# Reading an antibody interface one change at a time

How does an antibody hold a surface that is greasy in one spot and charged in the next? The target here, a STAS/SEC14 domain-containing protein from Nonlabens, poses that problem: its site mixes tryptophan, leucine, methionine and isoleucine with lysines and glutamates. A good partner has to fill the greasy parts while answering the charges.

Everything below, structures and outcomes alike, is computed by a model; nothing has been measured in the laboratory.

Target sequence: MIKLIAVENPEILAFKVIQELEKDDVDWLIERIAKREKRQDESVLLYVEFEDFGELTITRIWDHFKMLLNHIMELLATVKKIAVVTSNISLREKLSMEFKIVPKIAFNSFDLHEKDVAADWLVKEK

Starting antibody, heavy chain (HC) and light chain (LC): VH: EVQLVESGGGLVQPGGSLRLSCAASGFFFDVYISHWVRQSPGKGLEWVARISFSSGSTRYADSVKGRFTISADTSKNTAYLQMNSLRAEDTAIYYCSRTGALLPNYFVYWGQGTLVTVSS VL: DIQMTQSPILLSASVGDRVTITCRASQDISNKLAWYQQRTNGSPRLLIYSATYLLSGVPSRFSGSRSGTDFTLTISSLQPEDIADYYCQQAYSDTFTFGAGTKVEIK

The two are predicted to dock like this:
Amino acid sequence: MIKLIAVENPEILAFKVIQELEKDDVDWLIERIAKREKRQDESVLLYVEFEDFGELTITRIWDHFKMLLNHIMELLATVKKIAVVTSNISLREKLSMEFKIVPKIAFNSFDLHEKDVAADWLVKEK
Amino acid sequence: EVQLVESGGGLVQPGGSLRLSCAASGFFFDVYISHWVRQSPGKGLEWVARISFSSGSTRYADSVKGRFTISADTSKNTAYLQMNSLRAEDTAIYYCSRTGALLPNYFVYWGQGTLVTVSS
Amino acid sequence: DIQMTQSPILLSASVGDRVTITCRASQDISNKLAWYQQRTNGSPRLLIYSATYLLSGVPSRFSGSRSGTDFTLTISSLQPEDIADYYCQQAYSDTFTFGAGTKVEIK
């Protein structure tokens, strides 16, 4: 289940993943990002927050989250920065390793108590 | 640092068997798909097989189906290629490779390769 | 099977030259094409993914382009360290196929 997070900055699309992430959730996110890309010539800054999930739940979510990231990597040209907020250290390390090799998108991850730091980082020029 | 190291290559007679290993370090094994890709002077680069440890899914090139088996030991972060009923055309340098989670169909990481020679 | 036809087989050029390698797919593969470099006694190295995007650490003199099923790798100014074999690979299907390769050498 995905819930939008209201933010004032029009370049930021903010989401929270609740309970689990299914294929329909991924398809809905892709459509939301694609609508914004078509409507505006501006950059898209993604903020993705995960509920405090256990390791088994994160493992089940990972397959569908990879589908979203793959779509962003190949098809959605206007996404410039992605911030991931999660308590899961393993997920943060996996994502950091993956994004090291793809310089087109700026990536960073943050703990659940660092939400303001993540938001500030997203709007920085670099 | 990330590293892939192949071992187990050598000289074997036609009809023989050989087991290749690919030891990995610096990887989250359950995130990556492990592949074998071989290279010969006559055929160039040829994808051989893959395994996903998260799903258990395997795939094989038609040229090796029924003769080769890919497997893995996640506790050792190691993939294996069991090669049976070897033929002269299987002579090649065998590379193990990993695709990335963000680049699933692109061979991002490569080992140094191990030579397999099938000759009488 | 998706066939990848690569040309030329051999390319001789001088340092500083602009060089171009072409790869043609036997069917539509979208932008799902990779370019690899392989130096003598080395393993393949991924240079470009999704036809046009450079991997981290790849020099900016390398670029990729697509026109339908025709894909091009360009080196804007050939350097001595660019002497290598170059391969394309379709990333469209999960039975990946490679081009036959292009050897790049200095005149």
């Amino acid at each position: 289940m995905i819930k939008l997070i209201a933010v004032e900055n029009p370049e930021i699309l903010a989401f929270k993943v609740i309970q689990e992430l299914e294929k329909d959730d991924v398809d809905w996110l892709i459509e939301r990002i694609a609508k914004r890309e078509k409507r505006q010539d501006e950059s898209v800054l993604l903020y993705v927050e995960f509920e405090d999930f256990g390791e088994l739940t994160i493992t089940r979510i990972w397959d569908h989250f990879k589908m979203l990231l793959n779509h962003i990597m190949e098809l959605l040209a206007t996404v410039k920065k992605i911030a991931v907020v999660t308590s899961n250290i393993s997920l943060r390390e996996k994502l950091s390793m993956e994004f090291k090799i793809v310089p087109k998108i700026a990536f960073n991850s943050f703990d659940l108590h660092e939400k303001d730091v993540a938001a500030d980082w997203l709007v920085k020029e670099k | 640092e990330v590293q892939l190291v192949e071992s187990g290559g050598g000289l074997v007679q036609p009809g023989g068997s050989l087991r290749l290993s690919c030891a990995a370090s610096g990887f989250f094994f359950d995130v990556y798909i492990s592949h074998w890709v071989r290279q010969s002077p006559g055929k160039g680069l040829e994808w051989v097989a893959r395994i996903s440890f998260s799903s258990g899914s395997t795939r094989y090139a038609d040229s090796v189906k029924g003769r080769f088996t890919i497997s893995a030991d996640t506790s050792k972060n190691t993939a294996y290629l069991q090669m049976n009923s070897l033929r002269a055309e299987d002579t090649a340098i065998y590379y193990c490779s990993r695709t990335g989670a963000l680049l699933p169909n692109y061979f991002v990481y490569w080992g140094q390769g191990t030579l397999v020679t099938v000759s009488s | 099977d998706i066939q990848m036809t690569q040309s030329p087989i051999l390319l001789s050029a001088s340092v500083g030259d602009r060089v171009t390698i072409t790869c043609r797919a036997s069917q539509d593969i979208s932008n799902k094409l990779a370019w690899y470099q392989q130096r003598t006694n080395g393993s393949p190295r991924l240079l470009i993914y999704s036809a046009t995007y450079l991997l981290s650490g790849v020099p900016s003199r390398f670029s990729g382009s697509r026109s339908g099923t025709d894909f091009t790798l360009t080196i804007s100014s050939l350097q001595p360290e660019d002497i290598a074999d170059y391969y394309c690979q379709q990333a469209y299907s999960d039975t990946f196929t490679f081009g036959a390769g292009t050897k790049v050498e200095i005149k």

Residues are counted sequentially along each chain. The starting design is the first incumbent, and each variant is compared with the incumbent of its moment.

## HC Thr99Ile with LC Phe96Leu

What happens when HC Thr99 in CDR-H3 becomes isoleucine and LC Phe96 in CDR-L3 becomes leucine? Predicted binding is much weaker, so the incumbent stays. Neither original residue has a steady target contact, and the model finds no dependable arrangement for the variant. The contacts therefore don't explain the drop.

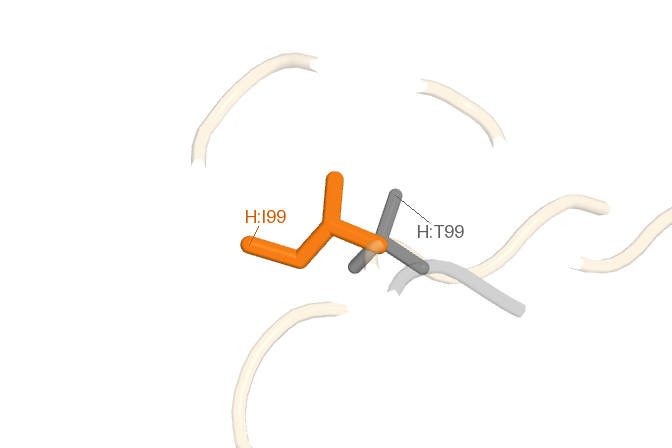
HC Thr99Ile, old side chain gray and new one orange; no target residue is close enough to be drawn in blue. The close-ups each come from a single predicted structure, whose polar contacts are dashed; the discussion ignores those that don't recur across predictions.

## HC Phe28Asp with HC Ala101Tyr

Can HC Phe28 in CDR-H1 become aspartate while HC Ala101 in CDR-H3 becomes tyrosine? The pair is predicted to be strongly deleterious, and the incumbent stays. Phe28 lies against target Glu93 and Lys94; Ala101 touches Trp62, Lys66 and Glu98, and its backbone hydrogen-bonds to Glu98. The variant's pose is too uncertain to read. One possible reason is that tyrosine is much bulkier than the alanine it replaces.

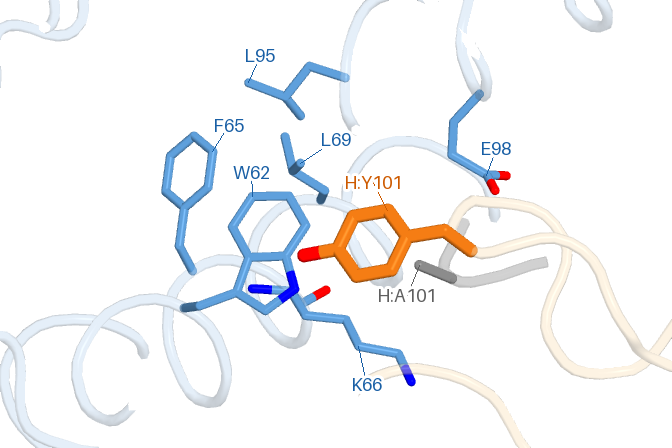
HC Ala101Tyr, with target residues Trp62, Phe65, Lys66, Leu69, Leu95 and Glu98.

## HC Tyr32Trp with LC Ser56Leu

Would a larger aromatic at HC Tyr32 (CDR-H1) and a greasy side chain at LC Ser56 (CDR-L2) suit the target? Together they are predicted to be harmful, and the incumbent stays. Tyr32 loses its contacts with Met97 and Glu98, including a hydrogen bond to Glu98, and Trp32 meets Lys66 instead. Leu56 still touches Lys100 and Ile101 but gives up the side chain's hydrogen bond to the Lys100 backbone. Those lost polar contacts may explain the result, though the two changes can't be separated.

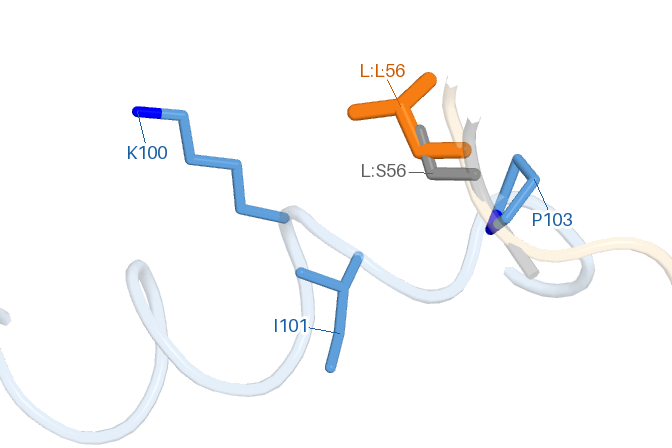
LC Ser56Leu, with target residues Lys100, Ile101 and Pro103.

## HC Asp30Glu with LC Ser56Leu

What if LC Ser56Leu comes instead with HC Asp30Glu, which keeps the negative charge in CDR-H1? Predicted binding is far weaker, and the incumbent stays. Asp30 starts with a salt bridge to target Lys94, and Ser56 with its hydrogen bond to the Lys100 backbone. With no trustworthy pose for the variant, it is unclear why so conservative a change as Asp30Glu accompanies so large a loss.

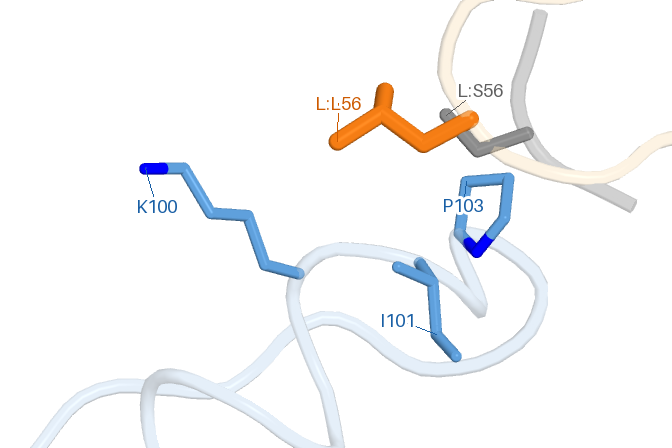
LC Ser56Leu, here alongside HC Asp30Glu, with target residues Lys100, Ile101 and Pro103.

## HC Val31Asp with HC Ala101Val

What does a negative charge at HC Val31 (CDR-H1) do, joined by a slightly larger side chain at HC Ala101? The pair is predicted to be beneficial and becomes the new incumbent. Val31 touches Trp62 and Lys94. Asp31 keeps to Trp62, adds a hydrogen bond there, and forms salt bridges with Lys66 and Lys94. Val101 repeats the contacts of Ala101. The new charge pairing is the likelier source of the gain, though the variant alone doesn't prove it.

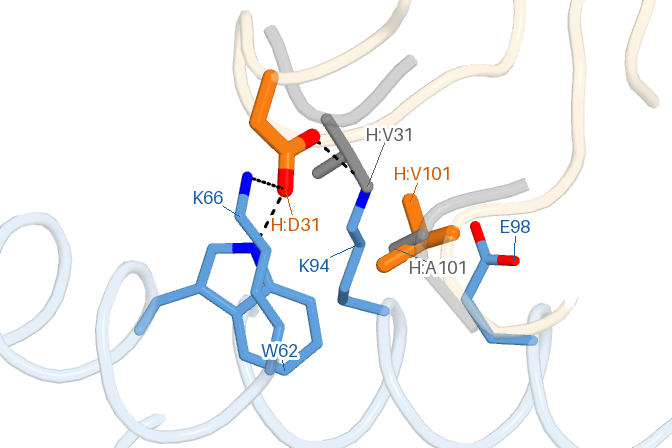
HC Val31Asp and HC Ala101Val, with target residues Trp62, Lys66, Lys94 and Glu98.

## HC Phe28Trp with HC Leu103Ala

Can HC Phe28 grow to tryptophan while HC Leu103 in CDR-H3 shrinks to alanine? Predicted binding is weaker, and the incumbent stays. Phe28 gives up Glu93 and Met97; Trp28 keeps Lys94 and reaches Ser90 and Leu91. Ala103 has only a marginal touch on Val102, where leucine made a proper contact. Lost greasy contact may contribute at both positions.

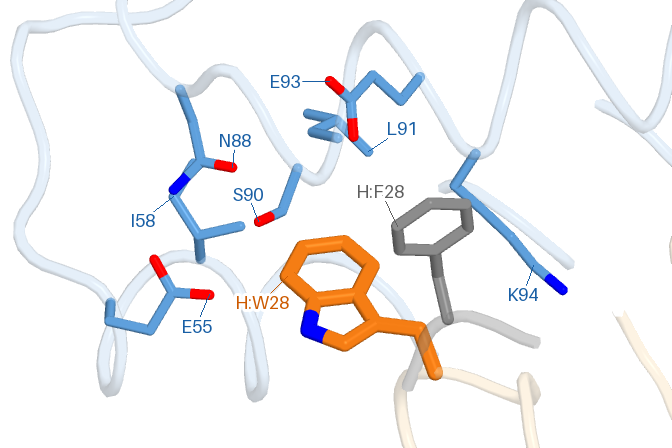
HC Phe28Trp, with target residues Glu55, Ile58, Asn88, Ser90, Leu91, Glu93 and Lys94.

## HC Thr99Asp with LC Leu55Ala

How does the design respond to aspartate at HC Thr99 and alanine at LC Leu55 in CDR-L2? This variant is predicted to be helpful and becomes the incumbent. Residue 99 has no steady target contact before or after. Leu55 grazes Ile101, while Ala55 grazes Ile101 and Pro103. Nearby, HC Leu103 gains Ile101, but LC Ser56 loses it. These mixed shifts don't clearly explain the improvement.

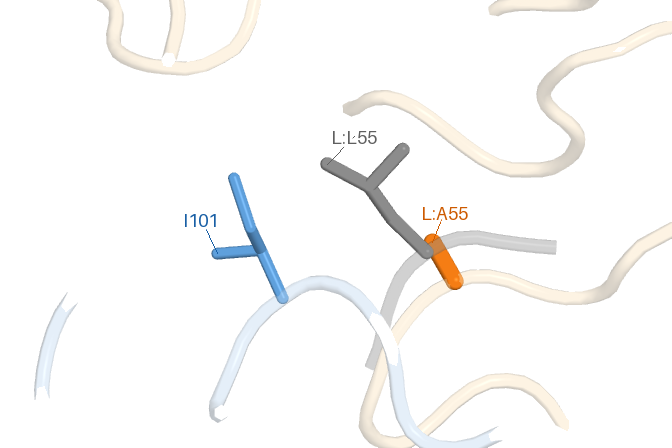
LC Leu55Ala, with target residue Ile101.

## HC Phe28Tyr with HC Val108Asp

Does HC Phe28 accept an added hydroxyl, as tyrosine, while HC Val108 in CDR-H3 becomes aspartate? The combination is predicted to be severely harmful, and the incumbent stays. Phe28 contacts Glu93, Lys94 and Met97, and Val108 rests against Ile101. No reliable pose emerges for the variant. A charge facing greasy Ile101 is a plausible problem, but Phe28Tyr isn't tested separately.

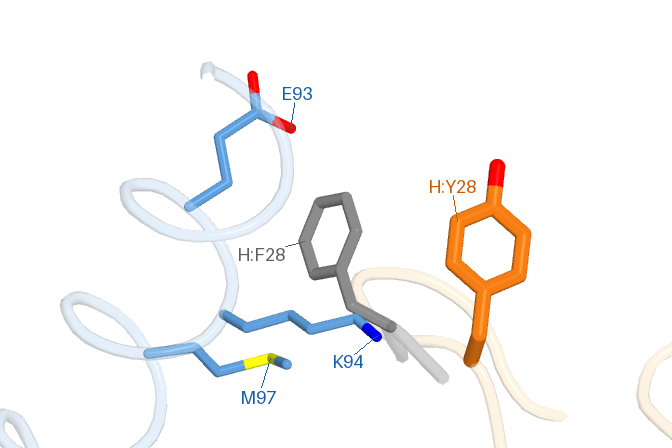
HC Phe28Tyr, with target residues Glu93, Lys94 and Met97.

## HC Phe28Lys with LC Lys32Ile

What if HC Phe28 becomes lysine and LC Lys32, in CDR-L1, becomes isoleucine? Predicted binding is much weaker, and the incumbent stays. Lys28 keeps none of phenylalanine's steady contacts, and Ile32 cannot form the salt bridge that Lys32 makes with target Glu74. A new salt bridge from HC Arg98 to Glu98 doesn't make up for this. Losing both an aromatic contact and a charge pair probably matters.

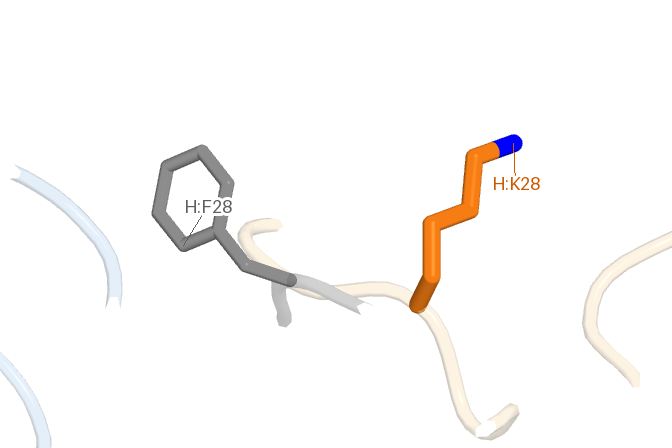
HC Phe28Lys, with the old binder laid onto the new pose; no target residue is close enough to be drawn.

## HC Asp31Val with HC Val101Ala

What happens if HC Asp31 and HC Val101 both return to their starting residues, valine and alanine? The variant is predicted to be strongly deleterious, and the incumbent stays. Val31 still touches Trp62 but loses the salt bridges to Lys66 and Lys94, while Ala101 keeps every contact of Val101. The missing charge pairs are the likelier cause.

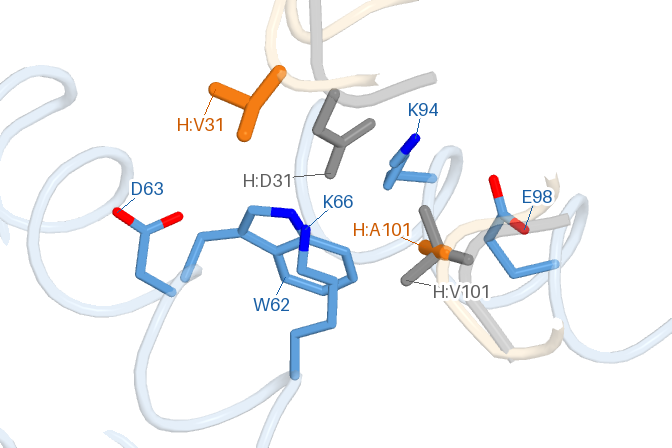
HC Asp31Val and HC Val101Ala, with target residues Trp62, Asp63, Lys66, Lys94 and Glu98.

## HC Phe29Tyr with HC Gly100Val

Can HC Phe29 in CDR-H1 carry a hydroxyl while HC Gly100 in CDR-H3 gains a valine side chain? The pair is predicted to be neutral, so the incumbent stays. Tyr29 keeps Lys94 but loses Trp62; Val100 makes firmer contact with Glu98. HC Leu102 gains a backbone hydrogen bond to Glu98 as HC Tyr32 loses its own. These gains and losses may roughly cancel.

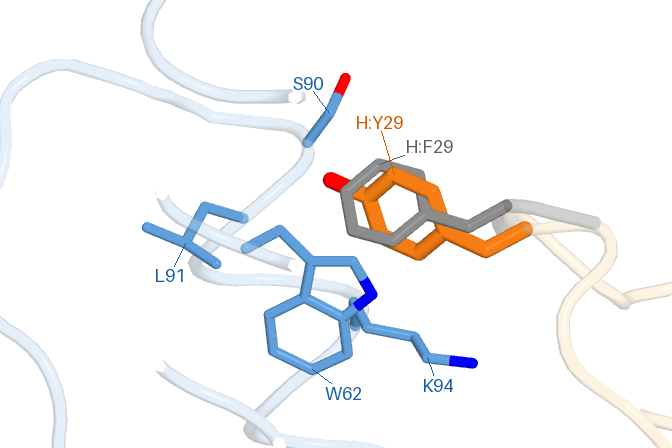
HC Phe29Tyr, with target residues Trp62, Ser90, Leu91 and Lys94.

## HC Phe29Val with LC Tyr53Leu

What if aromatic rings are removed at both HC Phe29 and LC Tyr53, the latter in CDR-L2? Predicted binding is weaker, and the incumbent stays. Val29 keeps Lys94 but not Trp62, and Leu53 drops tyrosine's contacts with Leu76 and Lys104. The smaller side chains probably cover less of the target.

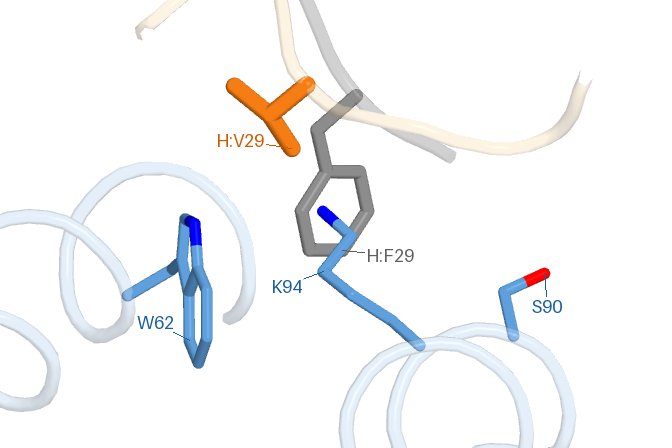
HC Phe29Val, with target residues Trp62, Ser90 and Lys94.

## HC Phe28Met with HC Asp31Thr

Could flexible methionine replace HC Phe28 while uncharged threonine replaces HC Asp31? The changes are predicted to be harmful together, and the incumbent stays. Met28 holds Lys94 and meets Ser90, but loses Glu93 and Met97. Thr31 touches Trp62 and hydrogen-bonds to Lys94, yet cannot form salt bridges with Lys66 and Lys94. That lost charge is a likely contributor.

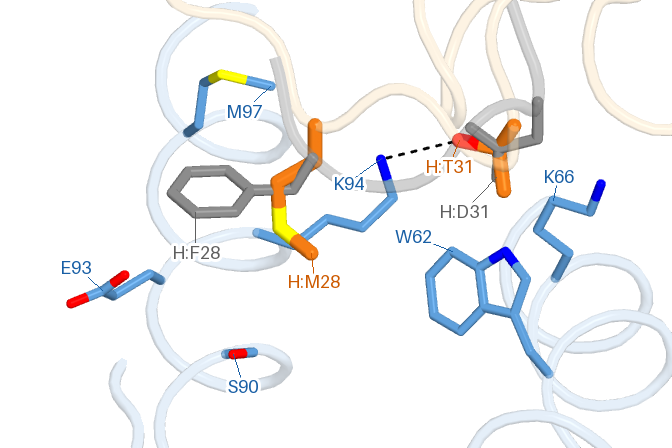
HC Phe28Met and HC Asp31Thr, with target residues Trp62, Lys66, Ser90, Glu93, Lys94 and Met97.

## HC Gly100Thr with HC Val101Ala

What does a small polar side chain at HC Gly100 do when HC Val101 goes back to alanine? Predicted binding is stronger, and this variant becomes the incumbent. Gly100 only grazes Glu98 and Ile101, whereas Thr100 hydrogen-bonds to Glu98. Ala101 keeps Trp62 and Lys66, and its backbone now hydrogen-bonds to Asn70 as well as Glu98. Added polar contacts may outweigh two costs: HC Tyr32 loses its hydrogen bond to Glu98, and Asp31 sits near that like-charged residue.

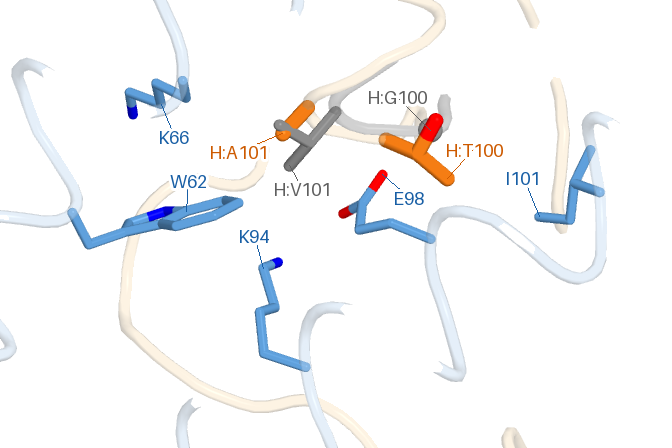
HC Gly100Thr and HC Val101Ala, with target residues Trp62, Lys66, Lys94, Glu98 and Ile101.

## HC Phe27Val with LC Asn31Ser

Is a smaller greasy side chain enough at HC Phe27 in CDR-H1, with serine at LC Asn31 in CDR-L1? The pair is predicted to be deleterious, and the incumbent stays. Phe27 touches Met97; Val27 has no steady contact, perhaps because it is smaller. LC residue 31 contacts nothing steadily in either form.

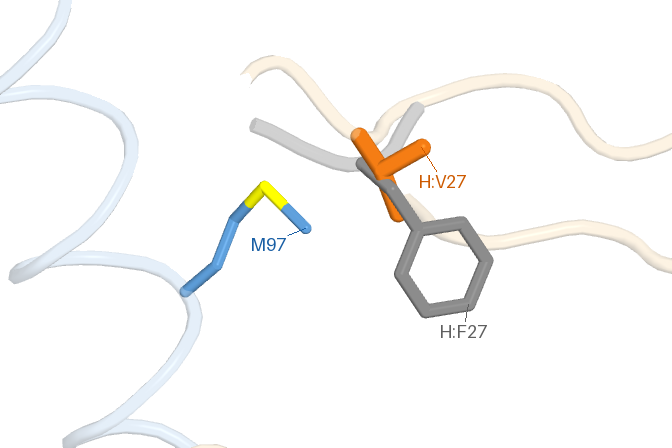
HC Phe27Val, with target residue Met97.

## HC Phe28Ser with HC Leu102Arg

Can HC Phe28 shrink to serine while HC Leu102 in CDR-H3 becomes arginine? Predicted binding is far weaker, and the incumbent stays. Leu102 sits among Leu69, Met73, Glu98, Phe99 and Val102, a largely greasy setting that probably suits arginine's charge poorly. Serine also lacks the ring that Phe28 sets against Glu93 and Lys94. The variant's pose is unreliable, so the damage can't be divided between them.

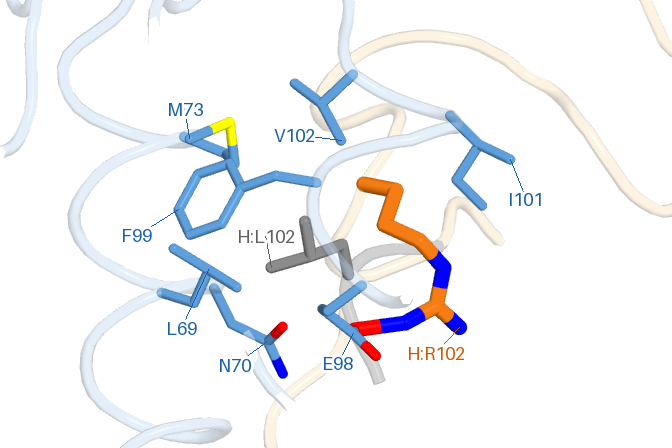
HC Leu102Arg, with target residues Leu69, Asn70, Met73, Glu98, Phe99, Ile101 and Val102.

## The design that remains

The overall best is the incumbent from HC Gly100Thr with HC Val101Ala. It differs from the start by HC Val31Asp, Thr99Asp and Gly100Thr and by LC Leu55Ala, with HC residue 101 back to alanine. Its predicted binding is far stronger than the starting design's.

Final antibody, HC and LC: VH: EVQLVESGGGLVQPGGSLRLSCAASGFFFDDYISHWVRQSPGKGLEWVARISFSSGSTRYADSVKGRFTISADTSKNTAYLQMNSLRAEDTAIYYCSRDTALLPNYFVYWGQGTLVTVSS VL: DIQMTQSPILLSASVGDRVTITCRASQDISNKLAWYQQRTNGSPRLLIYSATYLASGVPSRFSGSRSGTDFTLTISSLQPEDIADYYCQQAYSDTFTFGAGTKVEIK

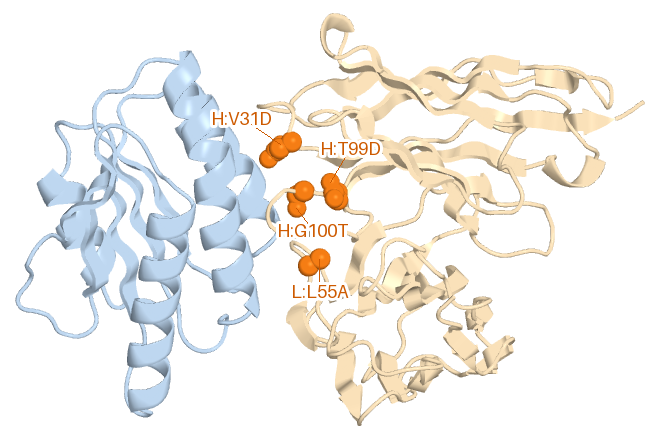
The whole final complex, target pale blue and binder pale orange, with the side chains that differ from the start as orange spheres.

## What this target wants from a binder

The predictions favor a negative charge at HC 31, facing target Lys66 and Lys94. Aspartate arrives with a gain, and both variants that remove it lose, though each carries a second change.

They also favor phenylalanine at HC 28: aspartate, tryptophan, tyrosine, lysine, methionine and serine all appear in weaker variants, always with a partner change. Aromatic residues look sensible at HC 27 and 29 too, where valine accompanies losses; tyrosine at 29 is tolerated in its one pairing.

In CDR-H3, the predictions favor a small residue at HC 101, where alanine and valine both serve, and threonine at HC 100, near Glu98. Greasy side chains at HC 102, 103 and 108 suit the surface around Leu69, Phe99, Ile101 and Val102; charge at 102 or 108 is best avoided.

On the light chain, keeping Lys32 opposite Glu74, Tyr53 near Leu76 and Lys104, and Ser56 at the Lys100 backbone looks prudent, though none is tested alone. Aspartate at HC 99 and alanine at LC 55 arrive together with a gain that the contacts leave unexplained, so they are better kept as a pair than turned into a rule.